# Fitting a nanobody to ribosomal protein S7

A helical surface that mixes oily side chains with charged ones poses an awkward chemical problem. A binder gains by shielding the oily groups from water, but it pays for every charge it buries without a partner. It also has to match the shape of the helices with loops that may prefer other shapes. That is the problem here, where the target is 30S ribosomal protein S7 and the binder is a nanobody, a single antibody domain.

The target sequence: MNTVERLLNKLMRSEKWTGKKYSAYRVLREAFEIVAERTKQNPVQVLINAIENAAPREEVTRLKYGGIAVPKAVDVSPSRRVDVALRNIAIGATNASFKSKKPIANCLADEIMNAAKNDAASFAVNKKEEIERIAASAR

The starting nanobody: QLQLVESGGGLVQAGGSLRLSCTASGSYAAMGWFRQGPGKEREFVAVILSLSGRTYYVDSVKGRFTISRDNAKNTLYLQMNSLKSEDTAVYYCAAFGFTPGGLPLYWGKGTRVTVSS

In silico complex, binder last:
């Protein structure tokens, strides 16, 4: 069980499941229906494709060497690749909704569909490419 | 507090049937089944969308497996017919949520299905 799954299972059992989680379910329910309708495809498969395109393969970390933190490019583990992709998809949708009057469910659907196409309009794809560009320069 | 709890797994002969159940608390955007065979990655099997009730299946199970949900009991089912040895796997119930910091995917602990020749 990955780290994200463990945290989410704990949240499901805690008092933090109140109104915030209920709102989050409404957003994703609506986003899946939008994706299904617009693509005529399985929206879970579209999300899986989005994750694959938004998952960075390398990133910069700081290594301790004699008390000094040195930036170094490292491979991203398979589990962390998924976690970063999912986080950036959610952030991209939230930021787009904050910047516009567009409902967040529509912004999330757009982000998922754009990332699934590897489209530069996706925040998550742009972030993935930025992470990998920085890692490449730190080699 | 309740979490995703699968049941209904077991040993069955090829051509046989099983019905998996998953009990959950609360409401989710979609619920579904994934499976992990020996030495393989976890793969999608089936999903049902909460609003429309639309269902989607991986091609290898279409016509053999049926996903359904009893909203009154908040229980997800997977009716598995015409089972093949390739269906041998641990089956996981999954539920999809959303937070500002991520797209949480909730998993059960799994139920083992073994299909013998």
């Amino acid at each position: 069980m990955n780290t994200v799954e463990r945290l989410l299972n704990k949240l499901m059992r805690s008092e933090k499941w109140t109104g915030k989680k209920y709102s989050a379910y409404r957003v994703l329910r609506e986003a899946f229906e939008i994706v299904a309708e617009r693509t005529k495809q399985n929206p879970v498969q579209v999300l899986i494709n989005a994750i694959e395109n938004a998952a960075p393969r390398e990133e910069v970390t700081r290594l301790k060497y004699g008390g000094i933190a040195v930036p170094k490019a490292v491979d991203v583990s398979p589990s962390r690749r998924v976690d970063v992709a999912l986080r950036n998809i959610a952030i991209g949708a939230t930021n787009a909704s904050f910047k516009s009057k567009k409902p967040i469910a529509n912004c999330l659907a757009d982000e998922i569909m754009n990332a699934a196409k590897n489209d530069a309009a996706s925040f998550a794809v742009n972030k993935k490419e930025e992470i990998e560009r920085i890692a490449a320069s730190a080699r | 507090q309740l979490q995703l709890v699968e049941s209904g797994g077991g040993l069955v002969q090829a051509g046989g049937s099983l019905r998996l159940s998953c009990t959950a608390s609360g409401s989710y955007a979609a619920m579904g089944w994934f499976r992990q065979g020996p030495g393989k990655e976890r793969e999608f099997v089936a999903v049902i969308l909460s609003l429309s009730g639309r269902t989607y299946y991986v091609d290898s199970v279409k016509g053999r497996f049926t996903i359904s949900r009893d909203n009154a009991k908040n229980t997800l089912y997977l009716q598995m017919n015409s089972l093949k040895s390739e269906d041998t796997a641990v089956y996981y119930c999954a539920a999809f949520g959303f937070t500002p910091g991520g797209l949480p995917l909730y998993w059960g602990k799994g139920t083992r299905v073994t299909v013998s020749s």

Residues are numbered sequentially along each chain, without an antibody numbering scheme. Every structure and outcome below is computed rather than measured. Each design is made from the best one so far, called the parent, and compared with it. The first parent is the starting nanobody, which cannot be placed on the target with confidence.

## L103I

Binder L103 sits in CDR3, the third of the nanobody's binding loops, and has no reliable target contacts to begin with. Isoleucine keeps its size but moves the branch next to the backbone. With L103I in place, the target is predicted to be engaged less well than by the parent.

The variant's placement is also uncertain, so contacts cannot explain the loss. L103 stays.

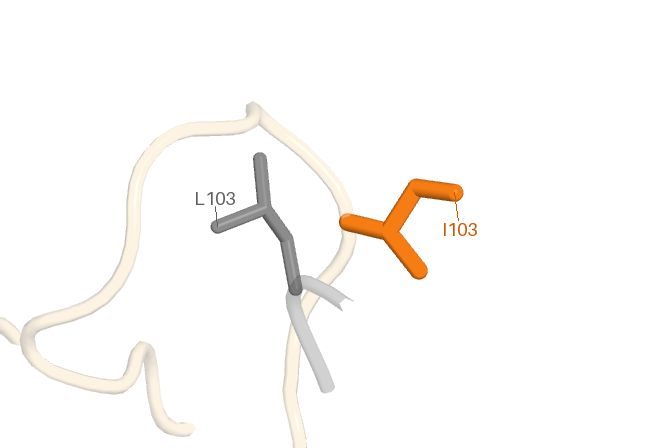
L103I, with the old binder overlaid on the new pose, the old side chain in gray and the new one in orange; target residues, blue in these close-ups, are too distant to appear here. In every panel, a dashed line is a polar contact in that particular model; the text goes by what most predictions agree on, which may be fewer bonds.

## Y106R

Binder Y106 closes CDR3, and its partners on the target, if any, are unknown. Y106R exchanges its aromatic ring for a long, positively charged side chain, and predicted affinity falls.

No trustworthy pose emerges. Tyrosine might help support the base of the loop, but that is a guess from general chemistry. The mutation is dropped.

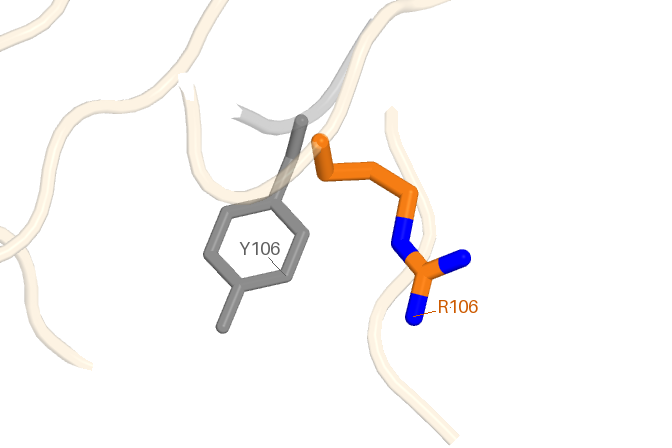
Y106R, with the old binder superimposed on the new pose and no target residue near enough to draw.

## F96V+T99L+G102M

These mutations redistribute bulk along CDR3, shrinking F96 while giving T99 and G102 larger, oily replacements. None of the original residues has dependable contacts. Evaluated for its predicted effect on binding, the combination comes out unfavorable.

The binding geometry remains unsettled, and the loss cannot be assigned to any one mutation. The starting nanobody is still the parent.

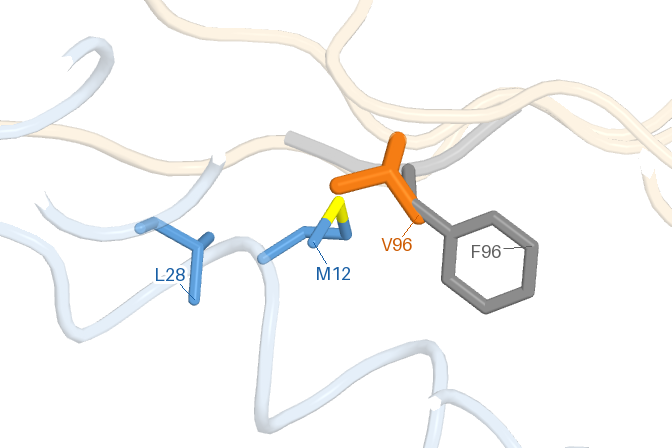
F96V near target M12 and L28, with the old binder overlaid on the new pose.

## L49E+L51Y+L103Y

Binder L49 and L51 lie in the second binding loop, CDR2, and like L103 they have no established partners. One leucine becomes an acid and the other two become tyrosines. The binder bearing L49E+L51Y+L103Y is expected to engage the target less tightly than the parent does.

Again there is no reliable interface to inspect. All three replacements add polar groups that could be costly to bury, but their effects cannot be separated. All are discarded.

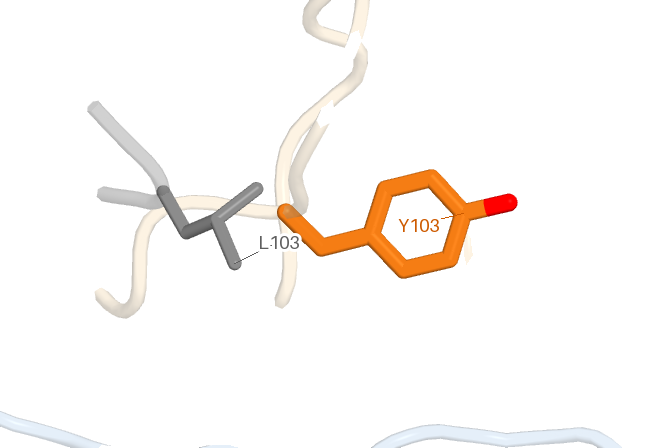
L103Y, with the old binder superimposed on the new pose and no target residue within drawing range.

## T99Y

Binder T99, in the middle of CDR3, is a small polar residue with no defined contacts. Tyrosine retains a hydroxyl but carries it at the end of a broad ring. As far as predicted binding goes, T99Y is beneficial.

The nanobody now has an interpretable pose, with Y99 grazing target A24 and A90. Alanines leave room for a ring to approach, though such light contact seems unlikely to be the whole explanation. The mutation may also favor a different loop shape. This design becomes the parent.

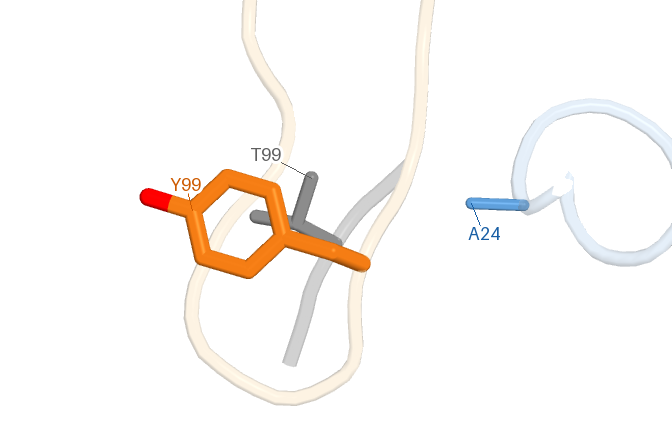
T99Y beside target A24.

## P104G

Binder P104 makes no consistent contact with the target. Replacing it with glycine swaps the most constrained backbone for the most permissive. The computed verdict on P104G is an improvement.

The nanobody shifts, and G104 brushes target L11, while binder L103 loses its packing against target I89 and L108. Those contacts alone do not account for a gain. Plausibly, removing the proline lets CDR3 adopt a shape that suits the complex better overall. P104G is carried forward with T99Y.

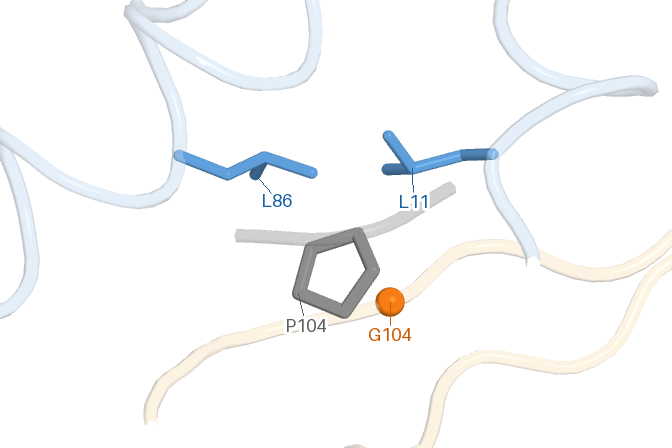
P104G with target L11 and L86.

## G102I

Binder G102, two residues earlier in the loop, also lacks a steady partner. Isoleucine adds a branched hydrocarbon and restricts the backbone. With G102I in place, modelled engagement of the target is worse than the parent's.

The pose moves, yet I102 finds no lasting contact. The loop may be giving up glycine's freedom for nothing in return, which would also fit the earlier combination containing G102M. The parent keeps its glycine.

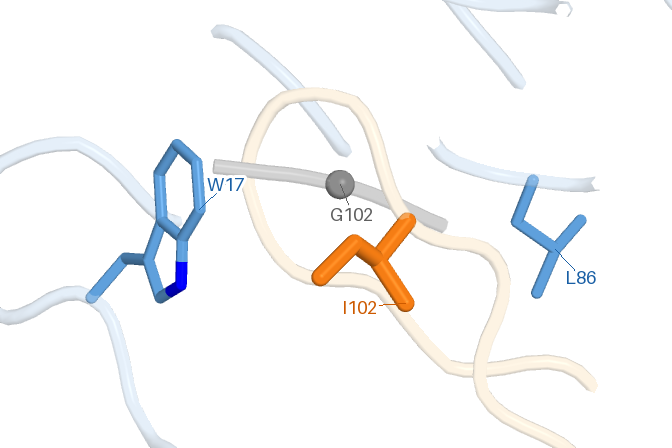
G102I with target W17 and L86.

## P100R+G101L+L105I

In the parent's CDR3, P100 lightly touches target W17, G101 has no regular contact, and L105 skims target L8 and L11. The binder is modified through P100R+G101L+L105I, and its predicted affinity rises.

The pose shifts again. R100 has no steady partner, so there is no salt bridge to credit. L101 just reaches target R87, A90 and I91, and I105 makes glancing contact with target I51, V82 and L86. A reshaped loop facing mostly nonpolar surface is a reasonable interpretation, but no single mutation can claim the gain. All three enter the parent.

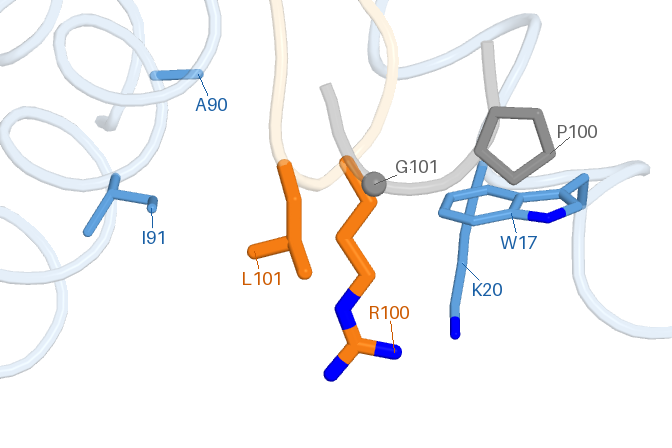
G101L and P100R with target W17, K20, A90 and I91, the old binder overlaid on the new pose.

## L103F

Binder L103 now nestles against target L28, L86 and I89, an entirely hydrophobic group. Phenylalanine offers a larger, flatter surface. Assessed for its effect on predicted binding, L103F is about neutral.

F103 keeps the packing with target L28 and L86 but not I89. The patch appears to accept a ring without rewarding the extra bulk. That tolerance may not extend to every shape, since isoleucine fared worse in the starting background. The parent retains leucine.

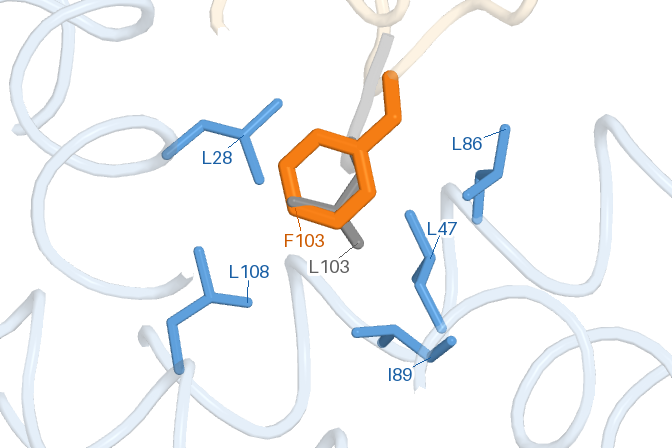
L103F among target L28, L47, L86, I89 and L108.

## F96L

Near the start of CDR3, binder F96 rests against target F32, V44 and L47. Leucine preserves its oily character in a smaller, nonaromatic form. The binder bearing F96L is predicted to engage the target far less tightly than the parent does.

The variant can no longer be positioned with confidence. Hydrophobicity alone seems insufficient here, and the ring's reach and flat face probably matter for spanning these target residues. The earlier design containing F96V is consistent with that reading, although it did not isolate the position. F96 stays.

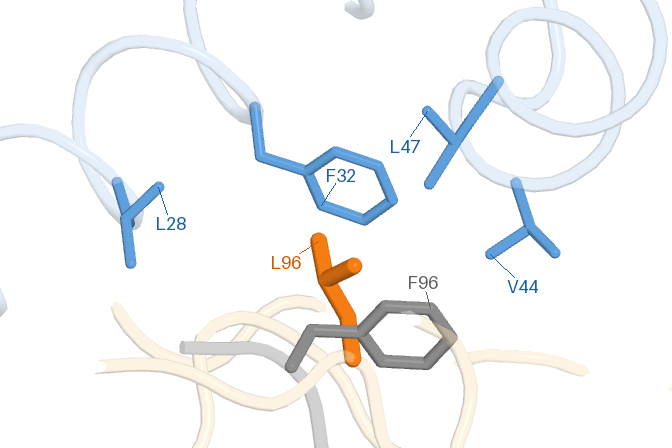
F96L with target L28, F32, V44 and L47.

## M31I

Binder M31 lies at the end of the first binding loop, CDR1, at a position that usually points into the nanobody's core. It has no persistent target contact. For modelled binding to the target, M31I is beneficial.

I31 makes no steady contact either, but the pose changes, so the effect appears indirect. A stiffer, branched side chain could adjust the core and alter how neighboring residues are presented. This design becomes the parent.

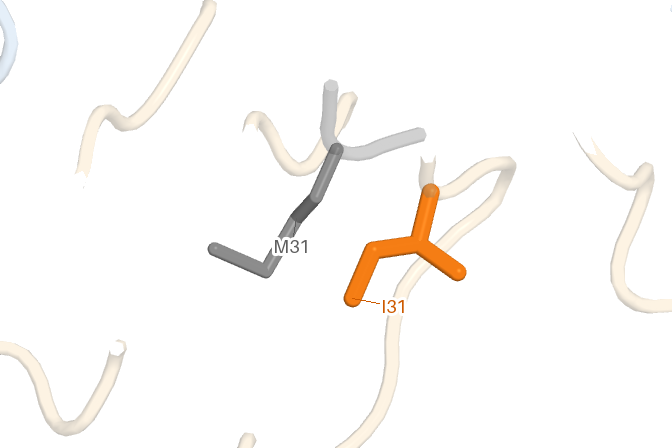
M31I, with no target residue close enough to show.

## G97I

Binder G97 sits directly after F96 and makes only faint contact with target L28. Isoleucine places a sizable oily group at that spot. In sum, the prediction for G97I is a setback.

I97 still only grazes L28. As the nanobody shifts, binder F44 gains packing with target V44 and binder F98 with target V27 and L28, while binder Y56 loses its hold on target Q41. New contacts need not add up to a better interface. Glycine may allow a backbone shape that isoleucine disfavors, and it is retained.

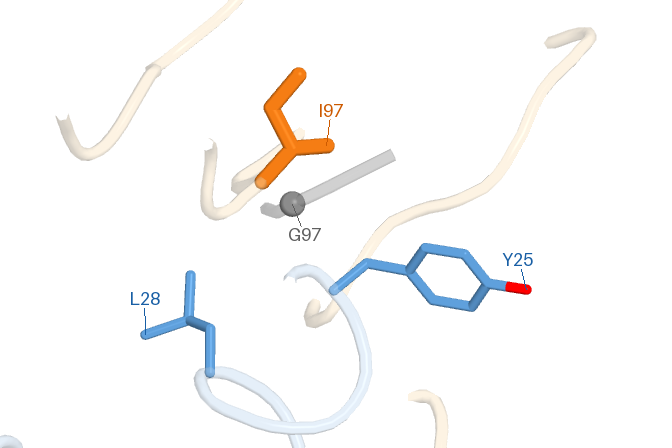
G97I beside target Y25 and L28.

## F96R

Binder F96 still lies against target F32, V44 and L47 in the current parent. Arginine has ample reach and a flat end group, along with a positive charge. With F96R in place, the target is predicted to be engaged far worse than by the parent.

As with leucine, a reliable pose disappears. These nonpolar target side chains offer nothing to compensate for burying a charge. Together, the substitutions suggest that this position needs both a nonpolar surface and the ring's shape. The parent is unchanged.

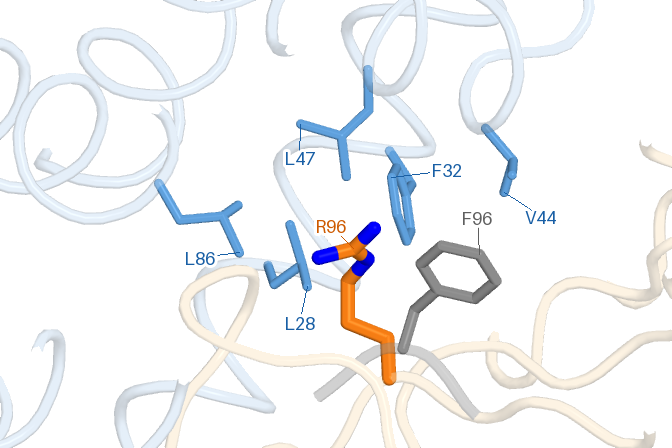
F96R, with the variant overlaid on the parent's pose among target L28, F32, V44, L47 and L86.

## V47T

Binder V47, on the strand leading into CDR2, sits snugly against target V44. V47T replaces one methyl group with a hydroxyl while keeping nearly the same shape, and computed affinity falls sharply.

T47 still meets V44, but the pose shifts. Binder Y28 gains a backbone hydrogen bond to target R29, binder F44 contacts target V44, and binder L49 contacts target E33. Meanwhile, binder A29 loses its packing with target R29. The likely cost is a hydroxyl pressed against hydrocarbon, where it cannot replace its hydrogen bonds to water. Valine is kept.

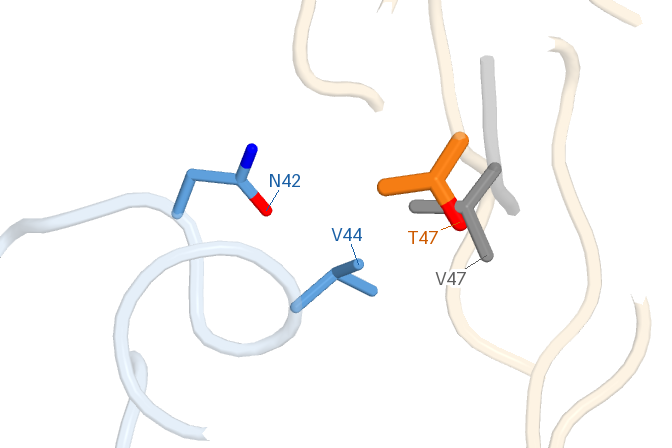
V47T with target N42 and V44.

## A30L+Y56T+L101M

This design changes three regions of the binder. A30 in CDR1 lies against target F32, Y56 just beyond CDR2 covers target Q41, N42 and P43, and L101 in CDR3 now brushes target L8 and M12. Judged by predicted binding, A30L+Y56T+L101M is unfavorable.

L30 reaches target V44 as well as F32, T56 retains only N42, and M101 skims target N2. In the shifted pose, binder F34 and F44 gain packing with target V44, and binder Y28 forms a backbone hydrogen bond to target R29. However, binder A29, L49 and F96 lose their packing with target R29, P43 and V44, respectively.

The larger L30 may crowd F96, and threonine may be too short to replace the tyrosine ring, but neither explanation is tested alone. None of the mutations is kept.

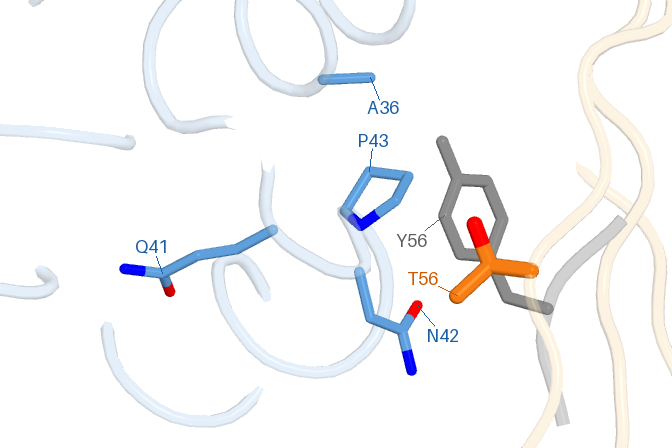
Y56T with target A36, Q41, N42 and P43.

## M31I+T99Y+P100R+G101L+P104G+L105I

The best design overall is the parent established by M31I. It is predicted to bind far better than the starting nanobody, with moderate confidence in the modelled interface.

Its sequence: QLQLVESGGGLVQAGGSLRLSCTASGSYAAIGWFRQGPGKEREFVAVILSLSGRTYYVDSVKGRFTISRDNAKNTLYLQMNSLKSEDTAVYYCAAFGFYRLGLGIYWGKGTRVTVSS

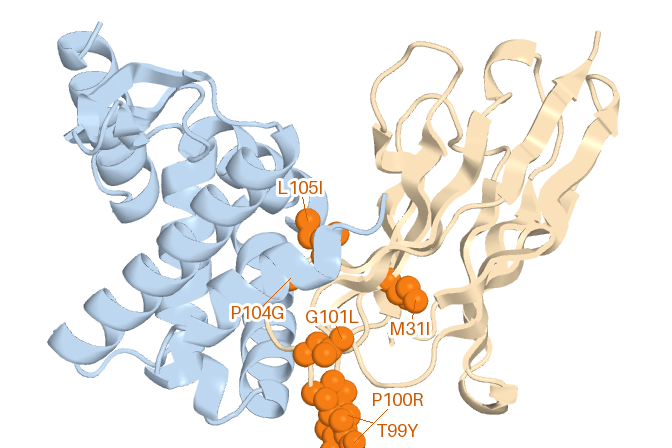
The whole final complex, with the target in pale blue, the binder in pale orange and side chains that differ from the start as orange spheres.

## What the predictions favor on S7

The main contacts in the final model all come from residues present at the start. The retained mutations therefore seem to work largely by changing how those residues are presented. The predictions favor the CDR3 carrying Y99 and neither original proline, together with isoleucine at binder position 31.

At the center, they favor close-fitting nonpolar side chains. Binder F96 spans target F32, V44 and L47, and binder V47 meets target V44. These positions have the strongest support from single mutations, which point to an aromatic ring at 96 and a small hydrocarbon at 47. Around them, binder A29, A30 and L49 gather on target F32, binder F34 meets target I48, and binder L103 meets target L28. Leucine or phenylalanine serves about equally at 103.

The rim is more polar. Binder S52 hydrogen bonds to target E33, and binder R54 forms a salt bridge with target E37, suggesting a hydrogen bond donor and a positive charge at those positions, though neither is varied here. Binder Y56 covers target Q41 through P43, while binder S27, F44 and L51 lie against target Y25, N42 and E33, respectively.

The predictions argue against shrinking or charging binder F96, adding a hydroxyl at V47, or putting bulky, branched residues in place of G97 and G102. They favor a well-fitted oily center, polar partners at the edge, and a loop with enough freedom to let both settle into place.